# Designing a minibinder for a bacterial lysozyme

The target is lysozyme from Sinirhodobacter populi.

Target sequence: MADLTPRVVLEIAYHEAIVRQAYRDSEGIWTWSAGITSKSGHRVEGYIGNPQPMRRCLEVYIWLLRTKYLPEVIAVLGDKLAEHELAGALSFHWNTGAIRSATWASRWKKRDIAGAREAFMWFNKPAAIIRRREAERDLFFAARWSGKGTIGEYTRLTPSATPVWSSQVERDIRADVAELLKGQAA

Starting binder: AHSNYLVVIRELTRHFKHVKKAFIKSGGSKDKLQEIMHEVIKEALKKSLSLDEAEELLKKKISQ

Predicted complex (target, then binder):
Amino acid sequence: MADLTPRVVLEIAYHEAIVRQAYRDSEGIWTWSAGITSKSGHRVEGYIGNPQPMRRCLEVYIWLLRTKYLPEVIAVLGDKLAEHELAGALSFHWNTGAIRSATWASRWKKRDIAGAREAFMWFNKPAAIIRRREAERDLFFAARWSGKGTIGEYTRLTPSATPVWSSQVERDIRADVAELLKGQAA
Amino acid sequence: AHSNYLVVIRELTRHFKHVKKAFIKSGGSKDKLQEIMHEVIKEALKKSLSLDEAEELLKKKISQ
Repeated sequence: MADLTPRVVLEIAYHEAIVRQAYRDSEGIWTWSAGITSKSGHRVEGYIGNPQPMRRCLEVYIWLLRTKYLPEVIAVLGDKLAEHELAGALSFHWNTGAIRSATWASRWKKRDIAGAREAFMWFNKPAAIIRRREAERDLFFAARWSGKGTIGEYTRLTPSATPVWSSQVERDIRADVAELLKGQAA
Repeated sequence: AHSNYLVVIRELTRHFKHVKKAFIKSGGSKDKLQEIMHEVIKEALKKSLSLDEAEELLKKKISQ
């Protein structure tokens, strides 16, 4: 499998959360949408005090997945992955950026499945990421999907532009993702 | 160039659910809890705290 599907996009989004305007992360870095910073090549400072429609936030997320992350997963693991393998590897890579150097990927290519499964969990920092990493492992190696077609949105910021965590709501994004994938299909 | 921050907030907020609920039920301020949680999350990231260590830090701060 060599391209995004709605299921793949929704699975990764389920592990993420979203803010429609730029916010400051724990390091004070301007961030937007599903964890996007200007280091991605998409500048986010224009979204300071400027919330975008959910569809726009998802559009850039899908565009980055397709143009920046997916090619690296395919280059490392090949274009014949099962859908659940693509989802697990792409979710891992979206989060870590590490597919090209990851020992688990090398071990999997050599058919060391048990060793690959073990090395997948070597990417375990910060501790809050471990539950997501376990879900991604179980998705890649055992086809256990987590997604429910939703993403958590933080709808408010503090005066210092940090997310108000009690503002979190669940958003059904299935229709938007389906439409965006039709519009971005190569 | 991807930030983990929202994912961490969401997971720690889920882990702290019972402590948060007890604080609010006892008459605690939501604004104060947001401030304390922000401090806990920053420290947990900086010091690589486990989920249990972060929860104990939260309990300590809300009891002050």

All structures here, and all verdicts on binding, come from computation rather than measurement.

## Mutant 1

What does the binder edit Lys20Ile do to the predicted strength of the complex?

Result: It strengthens it. Lys20, in helix 1, has no stable contact, whereas isoleucine packs against target Trp165. A nonpolar side chain probably suits that aromatic ring. This mutant becomes the incumbent, the design each mutant is built on and compared with.

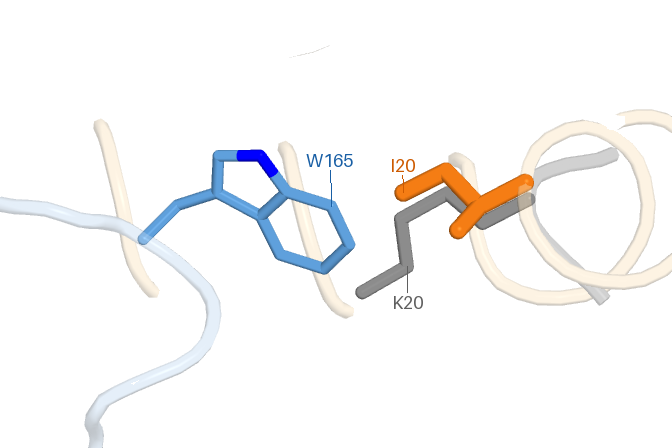
Lys20Ile beside target Trp165, with the old side chain gray, the new one orange and target residues blue. These views use one predicted model apiece and draw its polar contacts as dashes; the text goes by what most predictions agree on, which may be fewer bonds.

## Mutant 2

Which way does predicted affinity move with Asn4Tyr and Arg10Asn?

Result: Downward. Tyr4 trades a hydrogen bond to target Asn95 for packing. Arg10 bonds to the target backbone at Tyr14, His15 and Glu16, while the shorter asparagine bonds to target Tyr154 and Gln168. Either loss could matter.

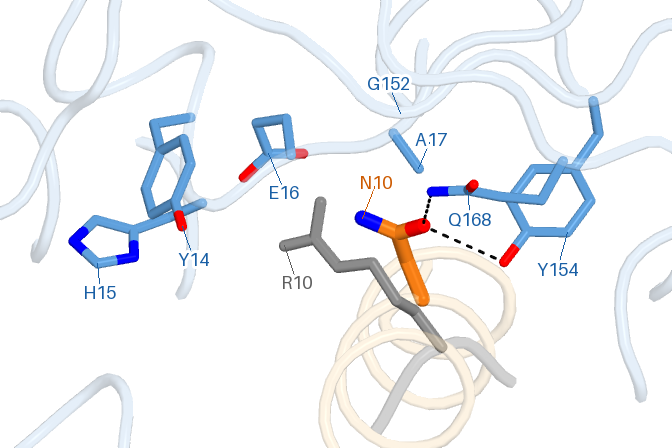
Arg10Asn with target Tyr14, His15, Glu16, Tyr154 and Gln168.

## Mutant 3

Is predicted binding lower or higher after Met37Trp and Leu51Glu?

Result: Much lower. Position 37 still touches target Trp165, and Glu51 swaps packing on target Ala128 for a salt bridge to target Arg131. The contacts do not explain so large a drop.

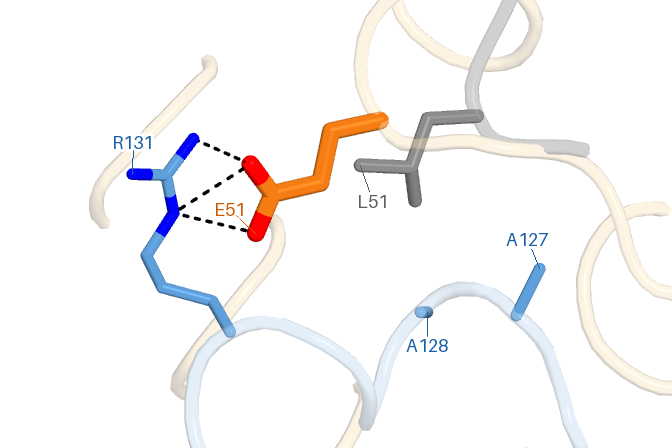
Leu51Glu with target Ala127, Ala128 and Arg131.

## Mutant 4

Do Ala1Asp, Glu11Gln and Leu33Ile together make a predicted gain, a loss or neither?

Result: A large loss. Position 1 loses its backbone bonds to target Thr37, uncharged Gln11 gives up the salt bridge to target Arg131, and Ile33 only grazes target Trp165. All three may contribute.

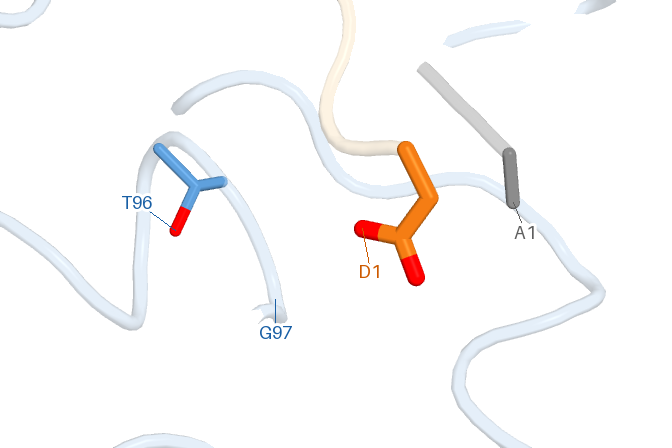
Ala1Asp near target Thr96 and Gly97, with the old binder laid onto the new pose.

## Mutant 5

Is the binder improved by Ser48Asn?

Result: It appears not; predicted binding worsens. This loop position gains a hydrogen bond to the backbone of target Ala127, but binder Glu11 stops packing on target Ala128 and Arg131. The new bond may come at the cost of fit elsewhere.

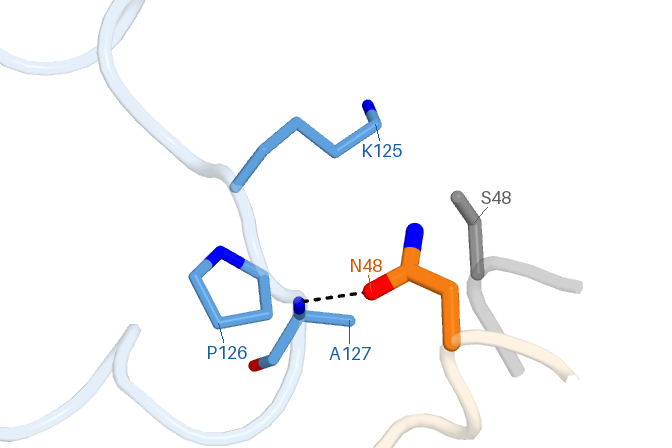
Ser48Asn with target Lys125, Pro126 and Ala127.

## Mutant 6

In the model, does Ala1Gln tighten or loosen the complex?

Result: Neither. Glutamine keeps the bonds to target Thr37 and adds one to target Tyr69. Since the Thr37 bonds use the binder's backbone, the side chain may matter little. The incumbent stays.

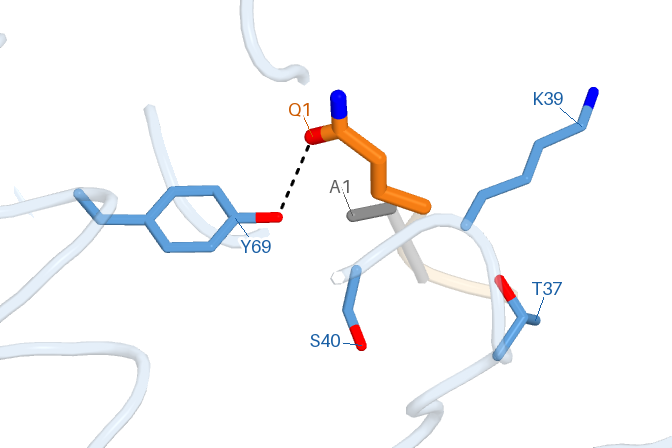
Ala1Gln with target Thr37, Lys39, Ser40 and Tyr69.

## Mutant 7

What do Ser3Gly and Leu33Trp do to the modelled strength of the complex?

Result: They weaken it greatly. Ser3, in the N-terminal loop, hydrogen-bonds to target Asp25 and Gly35. Glycine loses these bonds, and binder Ala1 lets go of target Thr37. Trp33 still meets target Trp165. A floppier loop or excess bulk could be responsible.

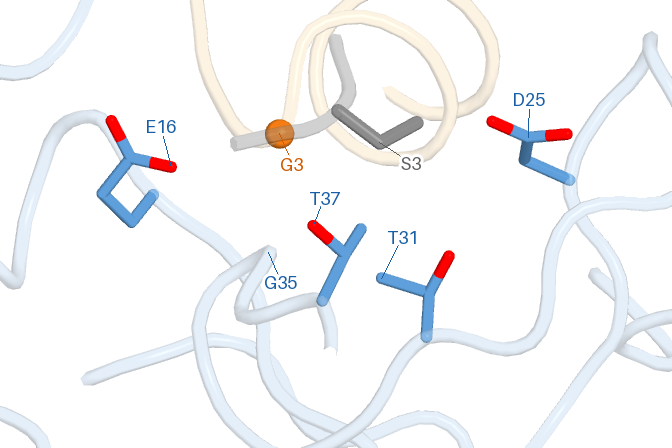
Ser3Gly with target Asp25, Gly35 and Thr37.

## Mutant 8

Where does predicted affinity go with Val7Ile, Arg10Lys and Leu33Met?

Result: Upward. Position 7 shifts from target Glu16 to target Ile129, a better chemical match for a nonpolar side chain. Lys10 keeps the bonds to the target backbone at Tyr14 and Glu16, and flexible Met33 stays against target Trp165. Credit cannot be divided, and all three edits enter the incumbent.

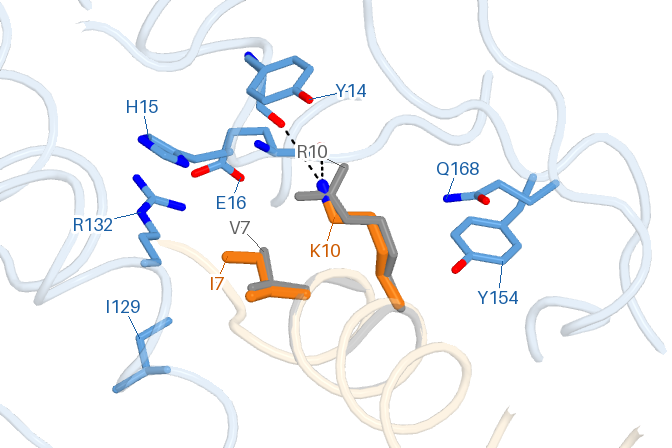
Arg10Lys and Val7Ile with target Tyr14, Glu16 and Ile129.

## Mutant 9

Is modelled binding lower or higher after Ser3Leu and Leu51Val?

Result: Lower. Leu3 rests on target Gly35 without serine's backbone bond to it, and the smaller Val51, in helix 3, hardly reaches target Ala127 and Ala128. This comparison cannot separate the two.

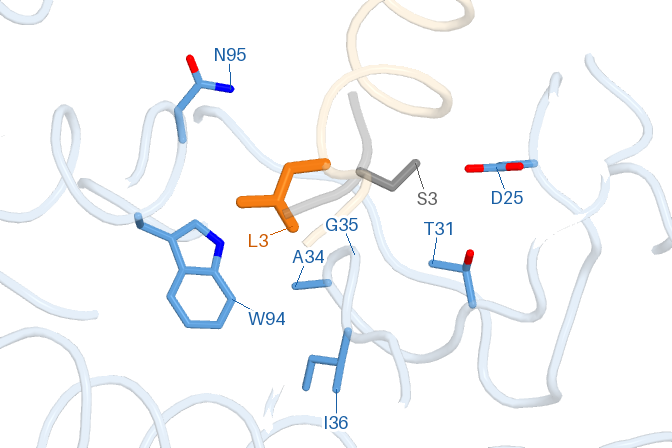
Ser3Leu with target Asp25, Thr31 and Gly35.

## Mutant 10

Does Ile9Leu with His38Asp count as a predicted gain, a loss or neutral?

Result: A gain. Leu9 keeps the packing on target Tyr154 and Trp165, though not Pro163. In helix 2, His38 only brushes target Thr162, whereas aspartate hydrogen-bonds to it. That bond plausibly helps, but neither edit is tested alone. Both join the incumbent.

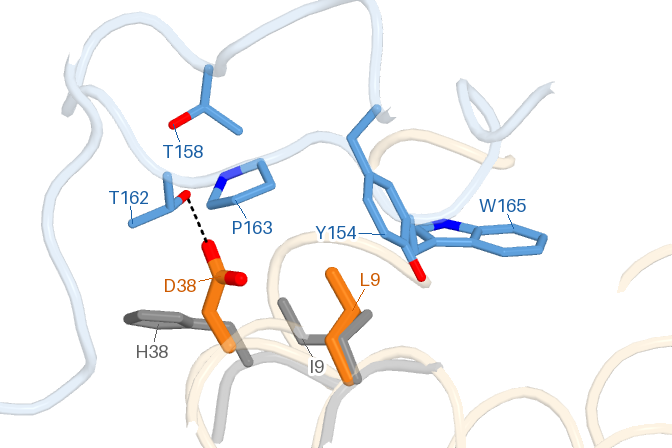
Ile9Leu and His38Asp with target Tyr154, Thr162 and Trp165.

## Mutant 11

Do Ser3His, Lys30Ile and Gln34Val improve the binder?

Result: It appears not; predicted binding worsens sharply. Valine's side chain cannot make Gln34's hydrogen bonds to the target backbone at Pro163 and Trp165. Ile30 nearly leaves target Trp165, and His3 loses the backbone pairing with target Gly35. Both helix 2 and the N-terminal loop seem to lose their hold.

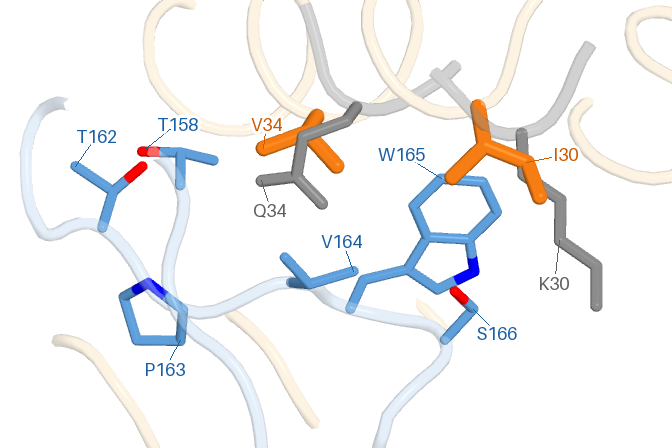
Gln34Val and Lys30Ile with target Pro163, Val164 and Trp165.

## Mutant 12

Do Ser3Asp, Val8Asn and Lys30Thr tighten or loosen the modelled complex?

Result: They loosen it. Asn8 and Thr30 keep their predecessors' contacts. Asp3 bonds to target Tyr23 but leaves target Gly35 and sits near the negatively charged target Asp25. It is the likeliest cause, though not isolated.

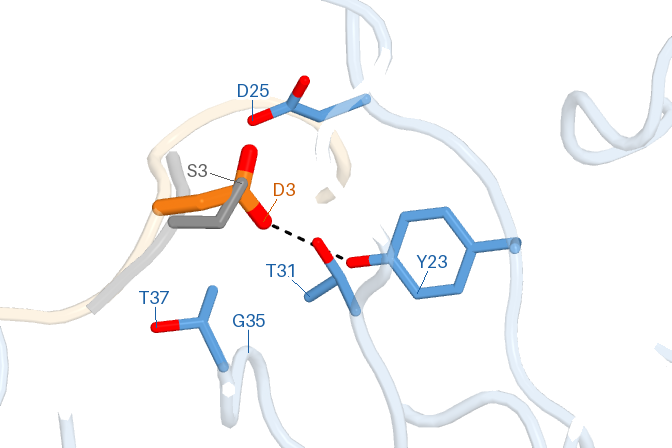
Ser3Asp with target Tyr23, Asp25 and Gly35.

## Mutant 13

What do Leu6Ala and Arg14Gln do to predicted binding strength?

Result: Nothing notable. Alanine largely vacates the target pocket lined by Ala17, Ile18, Val19, Tyr23, Tyr154 and Pro163, while Gln14 removes a positive charge near target Arg131. Lost packing and relieved repulsion may cancel, or both may be minor. Neither edit is kept.

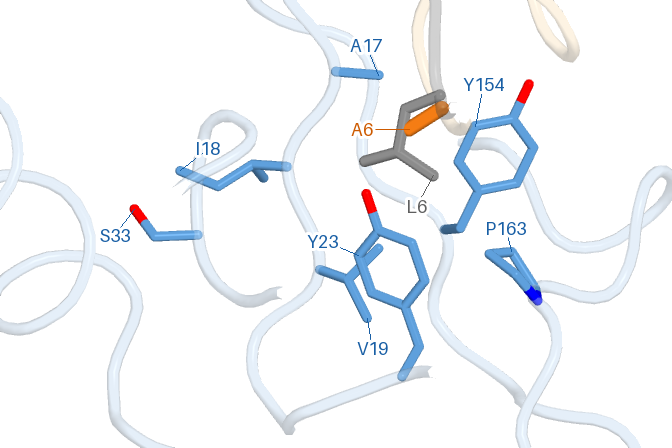
Leu6Ala with target Ala17, Ile18, Val19, Tyr23, Tyr154 and Pro163.

## Mutant 14

Which way does expected affinity move with Ala1Met and Asp38Glu?

Result: It stays put, and so does the incumbent. Met1 keeps the backbone bonds to target Thr37 and also touches target Tyr69. Glu38 preserves the bond to target Thr162, suggesting that either acid serves.

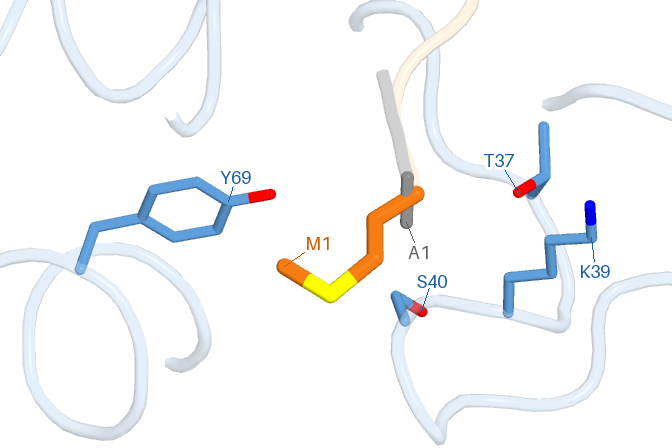
Ala1Met with target Thr37, Lys39, Ser40 and Tyr69.

## Mutant 15

Is predicted binding lower or higher after Ala1Gln and Met33Ala?

Result: Lower. Ala33 scarcely reaches target Trp165, and binder Lys30 loses that residue too. Ala1Gln alone is neutral in mutant 6, which points toward Met33Ala, although here Gln1 also loses its contacts.

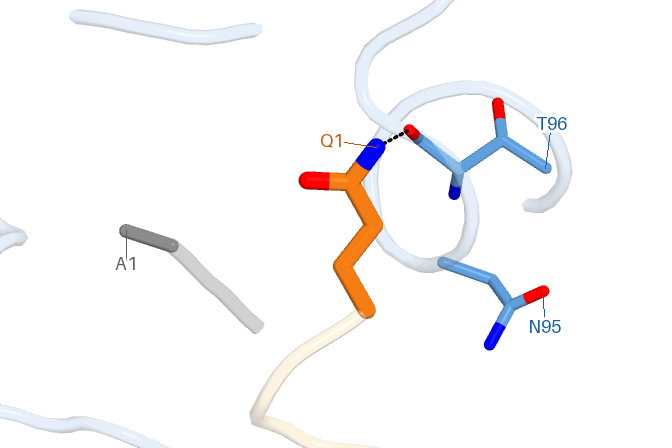
Ala1Gln near target Asn95 and Thr96, with the old binder laid onto the new pose.

## Mutant 16

Do Ile7Arg and Gln34Lys amount to a predicted gain, a loss or neither?

Result: A large loss. Arg7 abandons target Ile129 for a salt bridge with target Glu16, but also approaches the positive target Arg132. Lys34 loses glutamine's bonds to the target backbone. Either edit could account for the drop.

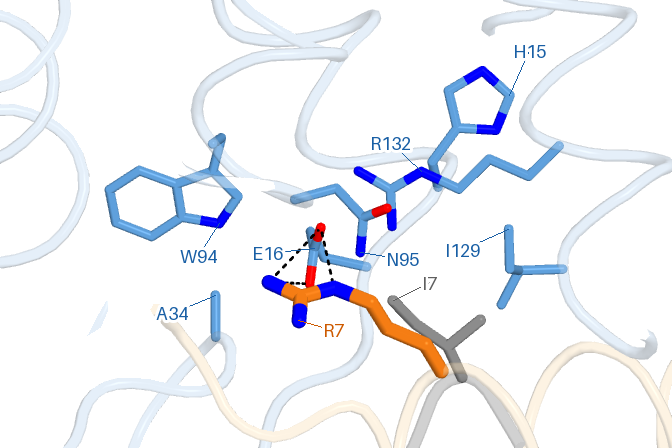
Ile7Arg with target Glu16, Asn95, Ile129 and Arg132.

## Mutant 17

Is the binder improved by Leu45Ser and Leu51Val?

Result: It appears not; predicted binding is essentially unchanged. Ser45 leaves target Pro126, and Val51 keeps target Ala127 but not Ala128. These contacts seem dispensable, which makes Ser3Leu the stronger suspect in mutant 9.

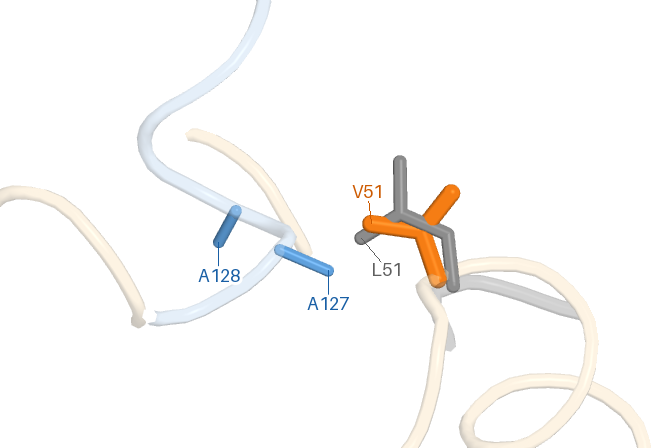
Leu51Val with target Ala127 and Ala128.

## The final design

The best design is mutant 10, carrying Val7Ile, Ile9Leu, Arg10Lys, Lys20Ile, Leu33Met and His38Asp. It is predicted to bind far better than the starting binder, with a confidently modelled interface.

Final binder: AHSNYLIVLKELTRHFKHVIKAFIKSGGSKDKMQEIMDEVIKEALKKSLSLDEAEELLKKKISQ

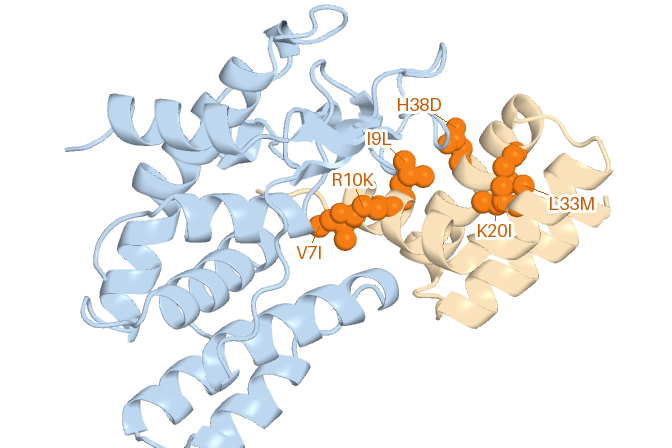
The final complex, with the target pale blue, the binder pale orange and the changed side chains as orange spheres.

## What this target wants

The predictions favor surrounding target Trp165 with nonpolar side chains, here binder Leu9, Ile20 and Met33. Only Ile20 shows its benefit alone. Nearby, they favor Gln34 for bonding to the target backbone and an acid at binder position 38 facing target Thr162.

Along helix 1, they favor nonpolar Ile7 against target Ile129, a long basic residue at position 10 reaching the target backbone around Glu16, and Glu11 paired with target Arg131. In the N-terminal loop, they favor Ser3 against target Gly35. Binder position 1 tolerates methionine and, in one setting, glutamine, while positions 45 and 51 accept smaller residues.

The predictions argue against replacing binder Ser3 or Gln34, and against alanine, isoleucine or tryptophan at position 33, although each is tested only alongside other edits. They also warn against trusting a new hydrogen bond or salt bridge for its own sake, since several mutants gain one and still fare worse.